Mutational analysis of a minibinder against the tyrosine recombinase XerS

The target is the tyrosine recombinase XerS from Bacillaceae.

Target sequence: MASPREEQLMNVRIEGLLKEMPFYVVEFVRAKLRAGLSPATLLDYLYDYLNFFHWLRKEGIVHMDDNVSIPFTILAELRKKDIEYYIDHLQGESIEVRAGVWKKRSDARVTRVIQSLKSLFRYLTEETEDETGECYFDRNVMAKIKTIKSKETKRHRARRISSAILNESEISEFINFMKWEYEHTLTPRRKAMYLRNKERDIAIISLMLGSGTRVGEIAGITLMDIDVKKNQIDVNRKGGKTDSIHVLPSSMQDLEVYLAIRKQRYGATDKDVYVFLSKYKGQAQPLSIRAIQNNINEYTSAFTSGKSLSPHKMRHSFATDWLRNGGSLVLLREQLGHSSIETTSLYTNLSDTDSQRIMESIDINRTGSDIEE

Starting binder sequence: SEELEELEDAYELAKDRNQMKQRELEDNEENTEDKGSEEYKAEQLDLQLKIAGYAGNMEEYQDLIAEFD

Predicted structure:
């Protein structure tokens, strides 16, 4: 059962990380789970805290052999400059994301780290209670740290995107916009509606940009079509043919985040075989092609500040990344199901390993250091 | 209708251009001895991008044409 297994794997990973955390982080995670924060968000936060505590120890700010022993009084005593130095470190560090490939963290990734630290410090200064009835400490250094959103003007972004397909940095910006920015542009009512479907809609967009799938293919994917270990899915093409295609590792990860909450959030049973669901009159239903198209139009329009991008432009963006990363035209034909590409390569030794290498290259160029470990 | 005829014409033009670029790709592969040169690699990429672009346009026009049925 893929859905219950995916939920179990995420929970096991959270529990493993908590064994390396001080007690007040364990309390924070449990409190945020009760308050409805998604496990995927908490997992991201836990990696941020792991890196932060490691940095504190490495820099000599903390003289402990492990993170578990770090008292919260250390956090109470951090200066604004200590946090600014950590942010400078995050921005300046080159991360090896795969053998021999080095990237700096995106501004979106640094912003997310700042947000996770703000959440922890807010909890420790406002929501905790010691033996005397007081919060663990009062001084919230993170309140002095401004979240500086990456500020390409809306006009510049719209001009850059409306003239062409998305390049690899624009794809990363769009996915991060959906993860971290879009909800803040919405009224409270619209934000609540978005958050119910956030993981699903991110998974759909990420899958389209990470495999080149058509909207109709997305709507038709079943749970049996997904092979997480191989980063592959089976899709039904026009004419009834089924093809096995590759998916970017980061796009498969975004899909797994949705799969972990799919059954509970949408009230699905084992009879609900389609991956992407909506909830209608309390019951899980397959998400319609029209709903997917409408969502794509809404999200791309919000990202470009007024001009939607078609599914064909997203598919073309994937094709361009494939070719620019040295992918063969013949394998792209198989990946996209383009029967109109009839040219055969003089080299017949192309393989799934070649496709996997190209997909890893695309993913590295789009996400940079956003995928750590 | 006039709109349908324009789409069918656009499809046929994209198809002709796609086929022409595929022949150019094959010719460049057959006629180039040093396939490691940056000039060859740049020409191959340019042709491949055009082939994929025209194929994508053909696909889009087919979808729009199908909506008239």
């Amino acid at each position: 059962m893929a859905s219950p297994r995916e939920e179990q794997l995420m929970n096991v990973r959270i529990e493993g990380l908590l064994k390396e955390m001080p007690f007040y982080v364990v309390e924070f995670v449990r409190a945020k789970l009760r308050a409805g924060l998604s496990p995927a968000t908490l997992l991201d936060y836990l990696y941020d805290y792991l890196n932060f505590f490691h940095w504190l120890r490495k820099e000599g700010i903390v003289h402990m052999d492990d993170n578990v022993s770090i008292p919260f009084t250390i956090l109470a005593e951090l200066r604004k400059k200590d946090i600014e130095y950590y942010i400078d470190h995050l921005q300046g560090e080159s991360i090896e994301v795969r053998a021999g490939v080095w990237k700096k963290r995106s501004d979106a990734r640094v912003t997310r780290v700042i947000q996770s630290l703000k959440s922890l410090f807010r909890y420790l200064t406002e929501e905790t209670e010691d033996e005397t009835g007081e919060c663990y400490f009062d001084r919230n250094v993170m309140a002095k740290i401004k979240t500086i959103k990456s500020k390409e003007t809306k006009r510049h972004r719209a001009r850059r995107i409306s003239s062409a397909i998305l390049n690899e940095s624009e794809i990363s910006e769009f996915i991060n916009f959906m993860k971290w920015e879009y909800e803040h542009t919405l009224t409270p009512r619209r934000k609540a509606m978005y958050l119910r479907n956030k993981e699903r809609d991110i998974a759909i967009i990420s899958l389209m940009l990470g495999s080149g799938t058509r909207v109709g293919e997305i709507a038709g994917i079943t749970l049996m079509d997904i092979d997480v270990k191989k980063n592959q899915i089976d899709v039904n093409r026009k004419g009834g043919k089924t093809d096995s295609i590759h998916v970017l590792p980061s796009s498969m990860q975004d899909l797994e985040v949705y799969l972990a909450i799919r059954k509970q959030r949408y009230g699905a049973t084992d009879k609900d075989v389609y991956v992407f669901l909506s909830k209608y009159k309390g019951q899980a239903q397959p998400l319609s092609i029209r709903a997917i198209q409408n969502n794509i139009n809404e999200y791309t329009s919000a990202f470009t500040s007024g001009k939607s991008l078609s599914p064909h432009k997203m598919r073309h963006s994937f094709a361009t990344d494939w070719l620019r990363n040295g992918g063969s035209l013949v394998l792209l034909r198989e990946q996209l199901g383009h029967s109109s590409i009839e040219t055969t390569s003089l080299y017949t030794n192309l393989s799934d390993t070649d496709s996997q290498r190209i997909m890893e290259s695309i993913d590295i160029n789009r996400t940079g250091s956003d995928i750590e470990e | 209708s006039e709109e349908l005829e324009e789409l069918e014409d656009a499809y046929e033009l994209a198809k002709d251009r796609n086929q022409m670029k595929q022949r150019e790709l094959e010719d460049n592969e057959e006629n180039t001895e040093d396939k490691g040169s940056e000039e060859y690699k740049a020409e191959q990429l340019d042709l491949q991008l055009k082939i994929a672009g025209y194929a994508g346009n053909m696909e889009e026009y087919q979808d729009l044409i199908a909506e008239f049925d």

All structures and binding effects described here are computed predictions, not measurements.

(1) The K15Y variant is predicted to bind about as tightly as the template, meaning the best design so far, here the starting binder. Neither lysine nor tyrosine at this helix 1 position makes steady contact with the target. The pose shifts, with binder Y11 meeting target V97 and binder D16 and R17 forming salt bridges to target R109 and D44, respectively. These contacts bring no net advantage, and K15 is retained.

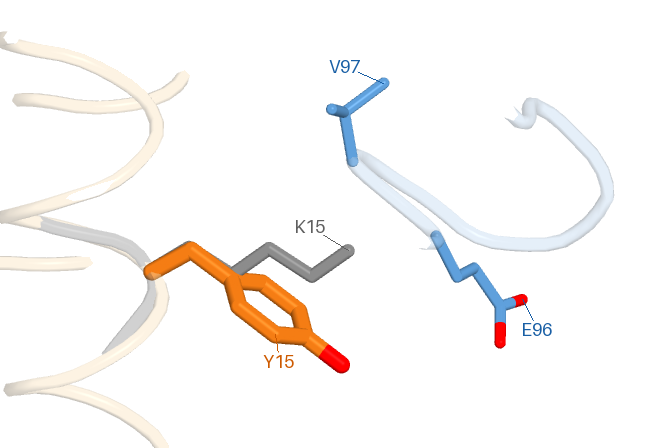
K15Y near target E96 and V97, with the old binder laid onto the new pose, the old side chain in gray, the new one in orange and target residues in blue. Each close-up shows one of several predicted models, with close polar atoms joined by dashes; the text counts only contacts that most of the models share.

(2) With L13D applied, predicted binding is enhanced, and this design becomes the template. Position 13, on helix 1, has no lasting target partner before or after. In a shifted pose, binder N18 gains a hydrogen bond to target S340, while binder E59 trades packing against target R214 for a hydrogen bond to target H338. Any benefit of the aspartate therefore seems indirect.

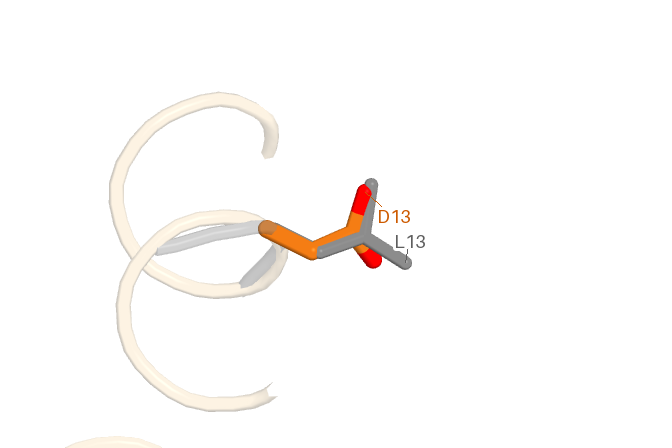
L13D, with the old binder laid onto the new pose and no target residue close enough to draw.

(3) I65M gives what is predicted to be a worse binder and is dropped. Neither side chain at this helix 2 position engages the target steadily. Binder D16 picks up target A108, but binder N18 loses its new hydrogen bond to target S340, and binder Q22 no longer rests against target I341. The flexible methionine may disturb the binder's own packing, though the contacts do not establish this.

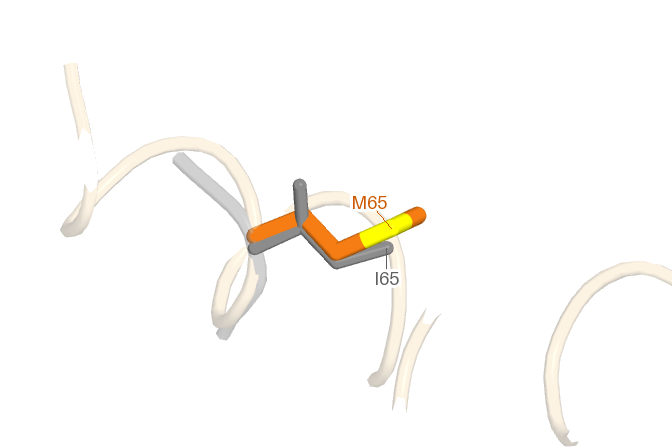
I65M in an overlay of the two binders, with no target residue near enough to show.

(4) The K21A variant is computed to bind more tightly than the template and replaces it. Residue 21, on helix 1, lacks a stable target contact in either form. Elsewhere, binder D9 packs against target K103, and binder E60 gains a hydrogen bond to target S310 and a salt bridge to target K313, although binder N18 loses a hydrogen bond to target S340. Removing a long, positive side chain may help the binder settle against a surface rich in basic residues.

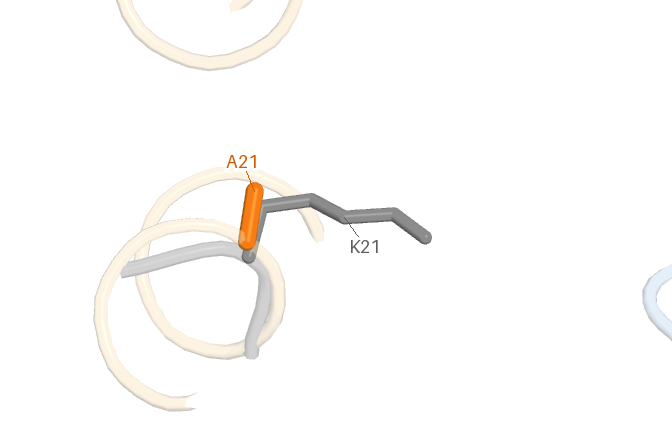
K21A in an overlay of the two binders, with no target residue within drawing range.

(5) With I51W applied, modelled binding is roughly maintained, and the template is unchanged. On helix 2, isoleucine lies against target L329 and I341, whereas tryptophan keeps L329 and exchanges I341 for target R333 and H338. Binder N18 and Q22 lose their hydrogen bonds to the backbone of target S340, and Q22 also loses its bond to the backbone of target E342. The large ring's new contacts may offset these losses.

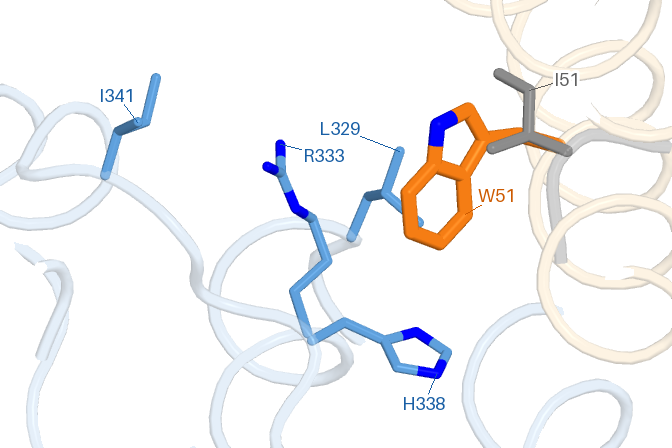
I51W with target L329, R333, H338 and I341.

(6) E24M yields a better binder in the prediction and is carried forward. The helix 1 glutamate only grazes target Q115, while methionine, in a shifted pose, packs against target E6. An uncharged side chain plausibly suits this acidic neighbor better. Binder N18 regains a hydrogen bond to target S340, while binder E8, D9 and D16 lose contacts with target R98, K103 and R109, respectively.

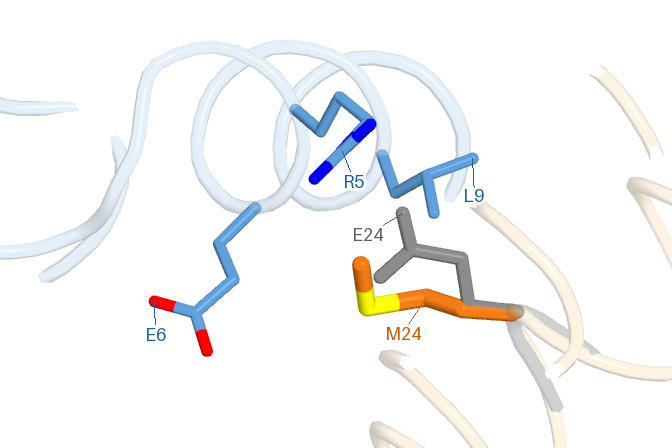
E24M, overlaid on the new pose, with target R5, E6 and L9.

(7) The K50H variant is expected to bind less tightly than the template and is set aside. The helix 2 lysine has no steady partner, whereas histidine hydrogen-bonds to target R157 and packs against both it and target I161. The pose moves, bringing binder E5 and D9 to target R98. However, binder N57 leaves target I161, binder E60 loses its salt bridge to target K313, and binder N18 loses a hydrogen bond to target S340. The displaced contacts may be worth more than the new ones.

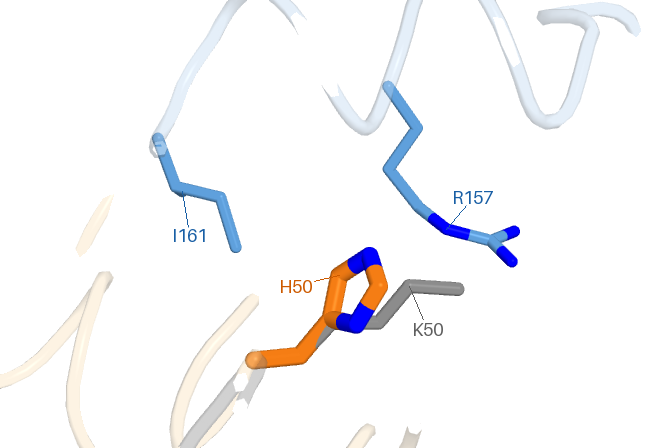
K50H, overlaid on the new pose, with target R157 and I161.

(8) With N28L/Q48M applied, computed binding is enhanced, and both mutations enter the template. Residue 28, on helix 1, makes no persistent target contact in either form. On helix 2, M48 covers target L323 and L329 as glutamine does, and its nonpolar side chain may match these leucines better. The pose shifts, binder R17 gains a hydrogen bond to target S150, and binder N18 loses one to target S340. Neither mutation is tested alone, so neither can take the credit.

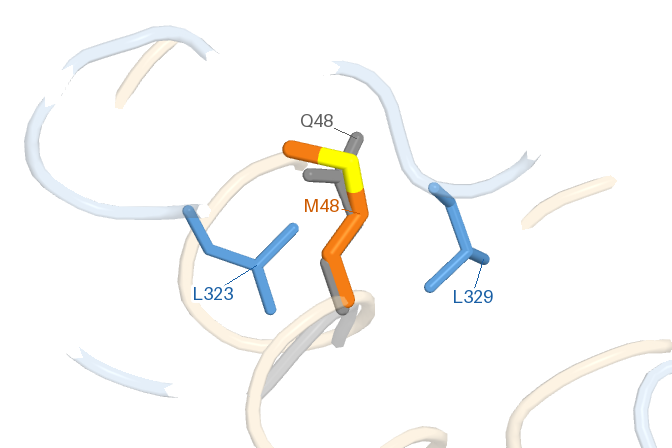
Q48M, overlaid on the new pose, with target L323 and L329.

(9) I65M, tried on the updated template, is again predicted to make a worse binder and is not kept. Isoleucine has no steady target contact, and methionine only brushes target V97 and R98. In the altered pose, binder E8 meets target V97 and K103, and binder D9 swaps its salt bridge to target K103 for a hydrogen bond to target S106. Hydrogen bonds from binder R17 to target S150 and from binder N18 to the target S340 backbone disappear, which may contribute to the decline.

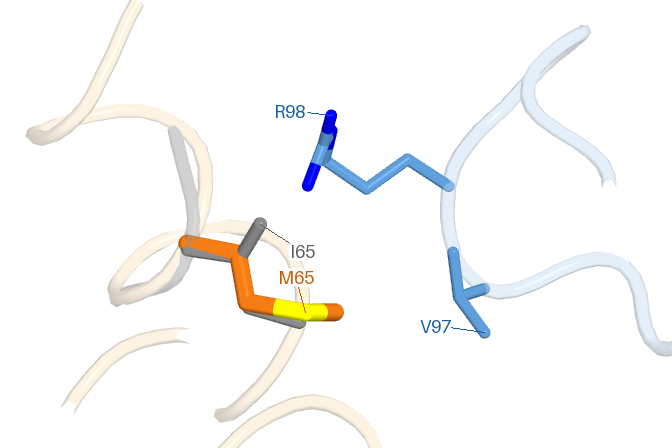
I65M, overlaid on the new pose, with target V97 and R98.

(10) The A21I variant is modelled to bind less tightly than the template, so A21 stays. Unlike alanine, isoleucine reaches the target, at Y47. The pose changes, placing binder E8 against target V97 and binder E12 against target I95 and R105. Binder D9, R17 and N18 lose their bonds to target K103, S150 and the S340 backbone, respectively. Since alanine outperforms both lysine and isoleucine, small size seems to matter more here than hydrophobicity.

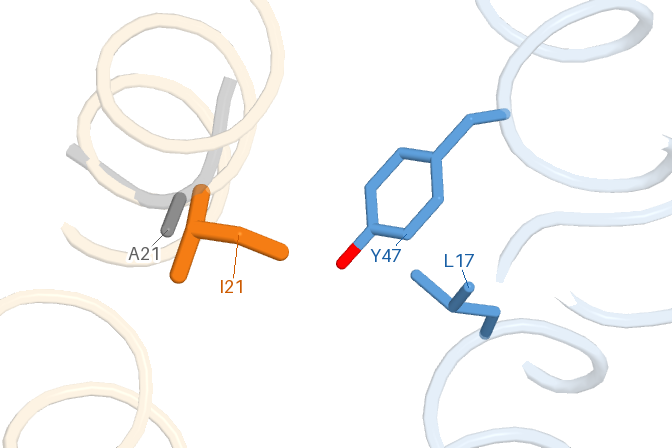
A21I, overlaid on the new pose, with target L17 and Y47.

(11) With I51V applied, binding is predicted to hold about steady, and the template keeps I51. Valine touches target L329 and I341 just as isoleucine does, with no changes elsewhere. This nonpolar patch appears to tolerate a branched side chain one carbon smaller.

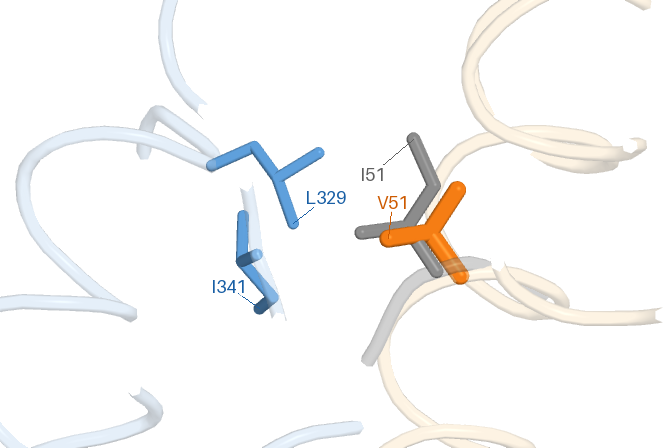
I51V with target L329 and I341.

(12) Y61N is computed to give a weaker binder and is discarded. The helix 2 tyrosine packs against target I161, while the short, polar asparagine finds no stable partner. As the pose shifts, binder N57 and E60 also leave I161. New salt bridges from binder D63 to target R214 and K238 apparently fail to compensate, suggesting that coverage of this isoleucine matters.

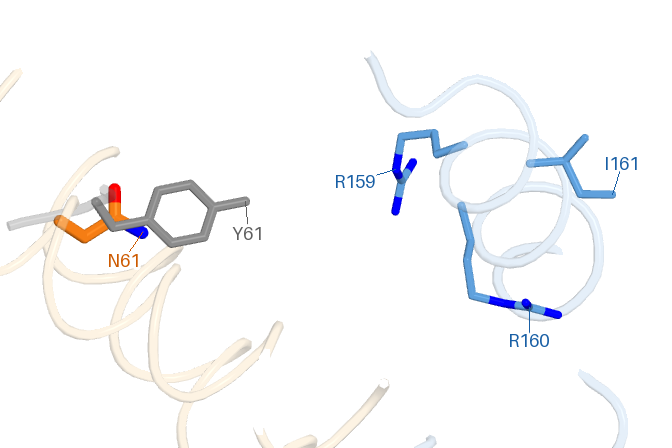
Y61N with target R159, R160 and I161.

(13) The D27I variant is predicted to bind less tightly than the template and is not adopted. The helix 1 aspartate makes only marginal contact with target L37, whereas isoleucine lies against target R13 in a shifted pose. Binder N18 gains a hydrogen bond to target S340, and binder E29 meets target S345. Losing the bonds from binder D9 and R17 to target K103 and S150 may outweigh these gains.

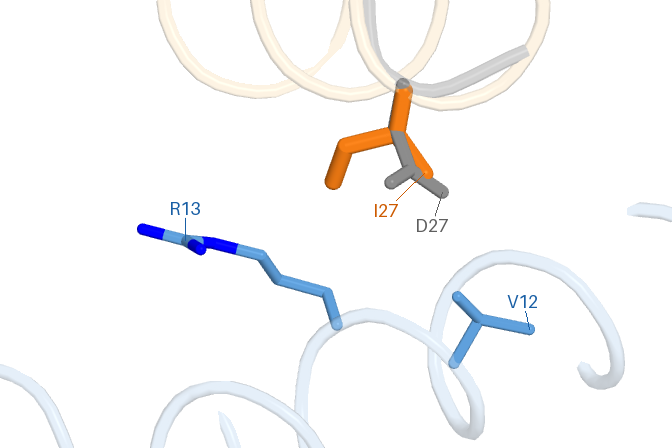
D27I, overlaid on the new pose, with target V12 and R13.

(14) With E2D applied, expected binding is essentially maintained, and the template stands. Neither acid, at the start of helix 1, holds a target contact, and the rest of the interface is unchanged. This fits a conservative substitution that preserves charge.

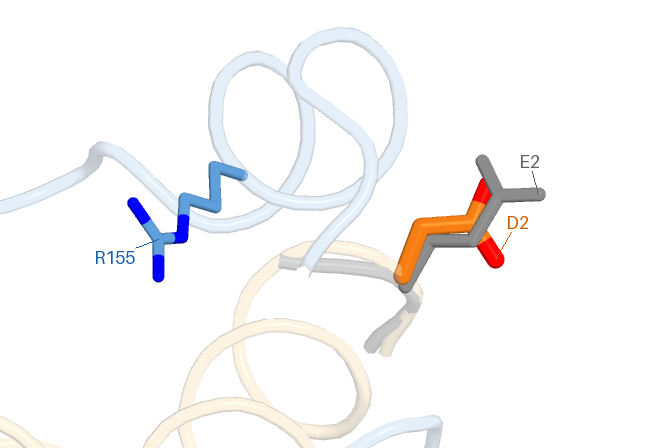
E2D with target R155.

(15) R23Q is predicted to be a roughly neutral change and is not retained. The helix 1 arginine packs against target T41 and forms a salt bridge with target D44, while glutamine contacts target Q115 instead. Binder R17 loses its hydrogen bond to target S150, but binder E5 and D9 form salt bridges to target R98, possibly balancing the losses.

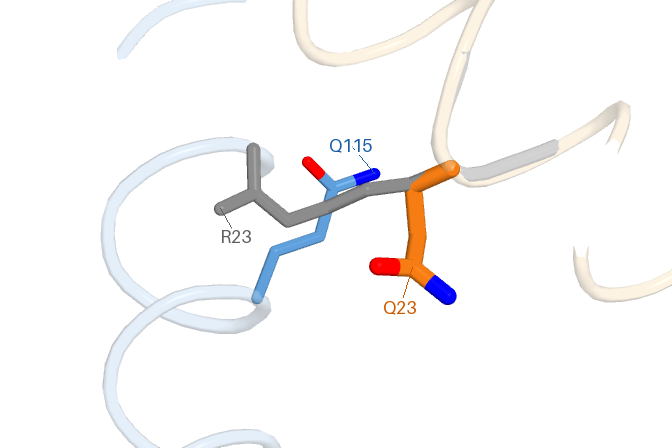
R23Q, overlaid on the new pose, with target Q115.

The best design overall carries L13D/K21A/E24M/N28L/Q48M. It is predicted to be a far better binder than the starting design, and its interface is modelled with confidence.

Final binder sequence: SEELEELEDAYEDAKDRNQMAQRMLEDLEENTEDKGSEEYKAEQLDLMLKIAGYAGNMEEYQDLIAEFD

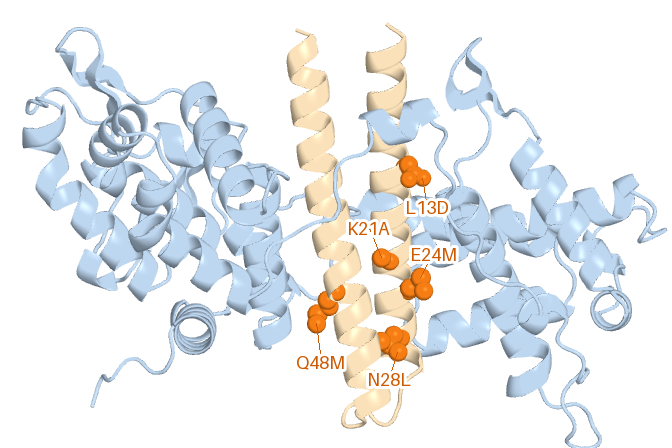
The whole final complex, with the target in pale blue, the binder in pale orange and side chains that differ from the start as orange spheres.

For this target, the predictions favor a nonpolar face on binder helix 2, where L45, M48, L49, I51 and A55 cover target T320, L323, L329, H338 and I341. Binder position 51 also accepts valine or tryptophan, while position 61 prefers aromatic tyrosine to asparagine against target I161. Acidic binder residues E59, E60 and D63 complement target R315, K313 and H312. On helix 1, the amides of binder N18 and Q22 hydrogen-bond to the target backbone around S340, and the charged D9, D16 and R17 reach target K103, S106 and S150. The salt bridge from binder R23 appears replaceable.

Outside this core, the predictions favor aspartate at binder position 13, a small residue at 21 and methionine at 24, with L28 supported only alongside M48. They disfavor Y61N and I65M, as well as A21I, D27I and K50H, three mutations that add a local contact but shift the pose and break existing bonds.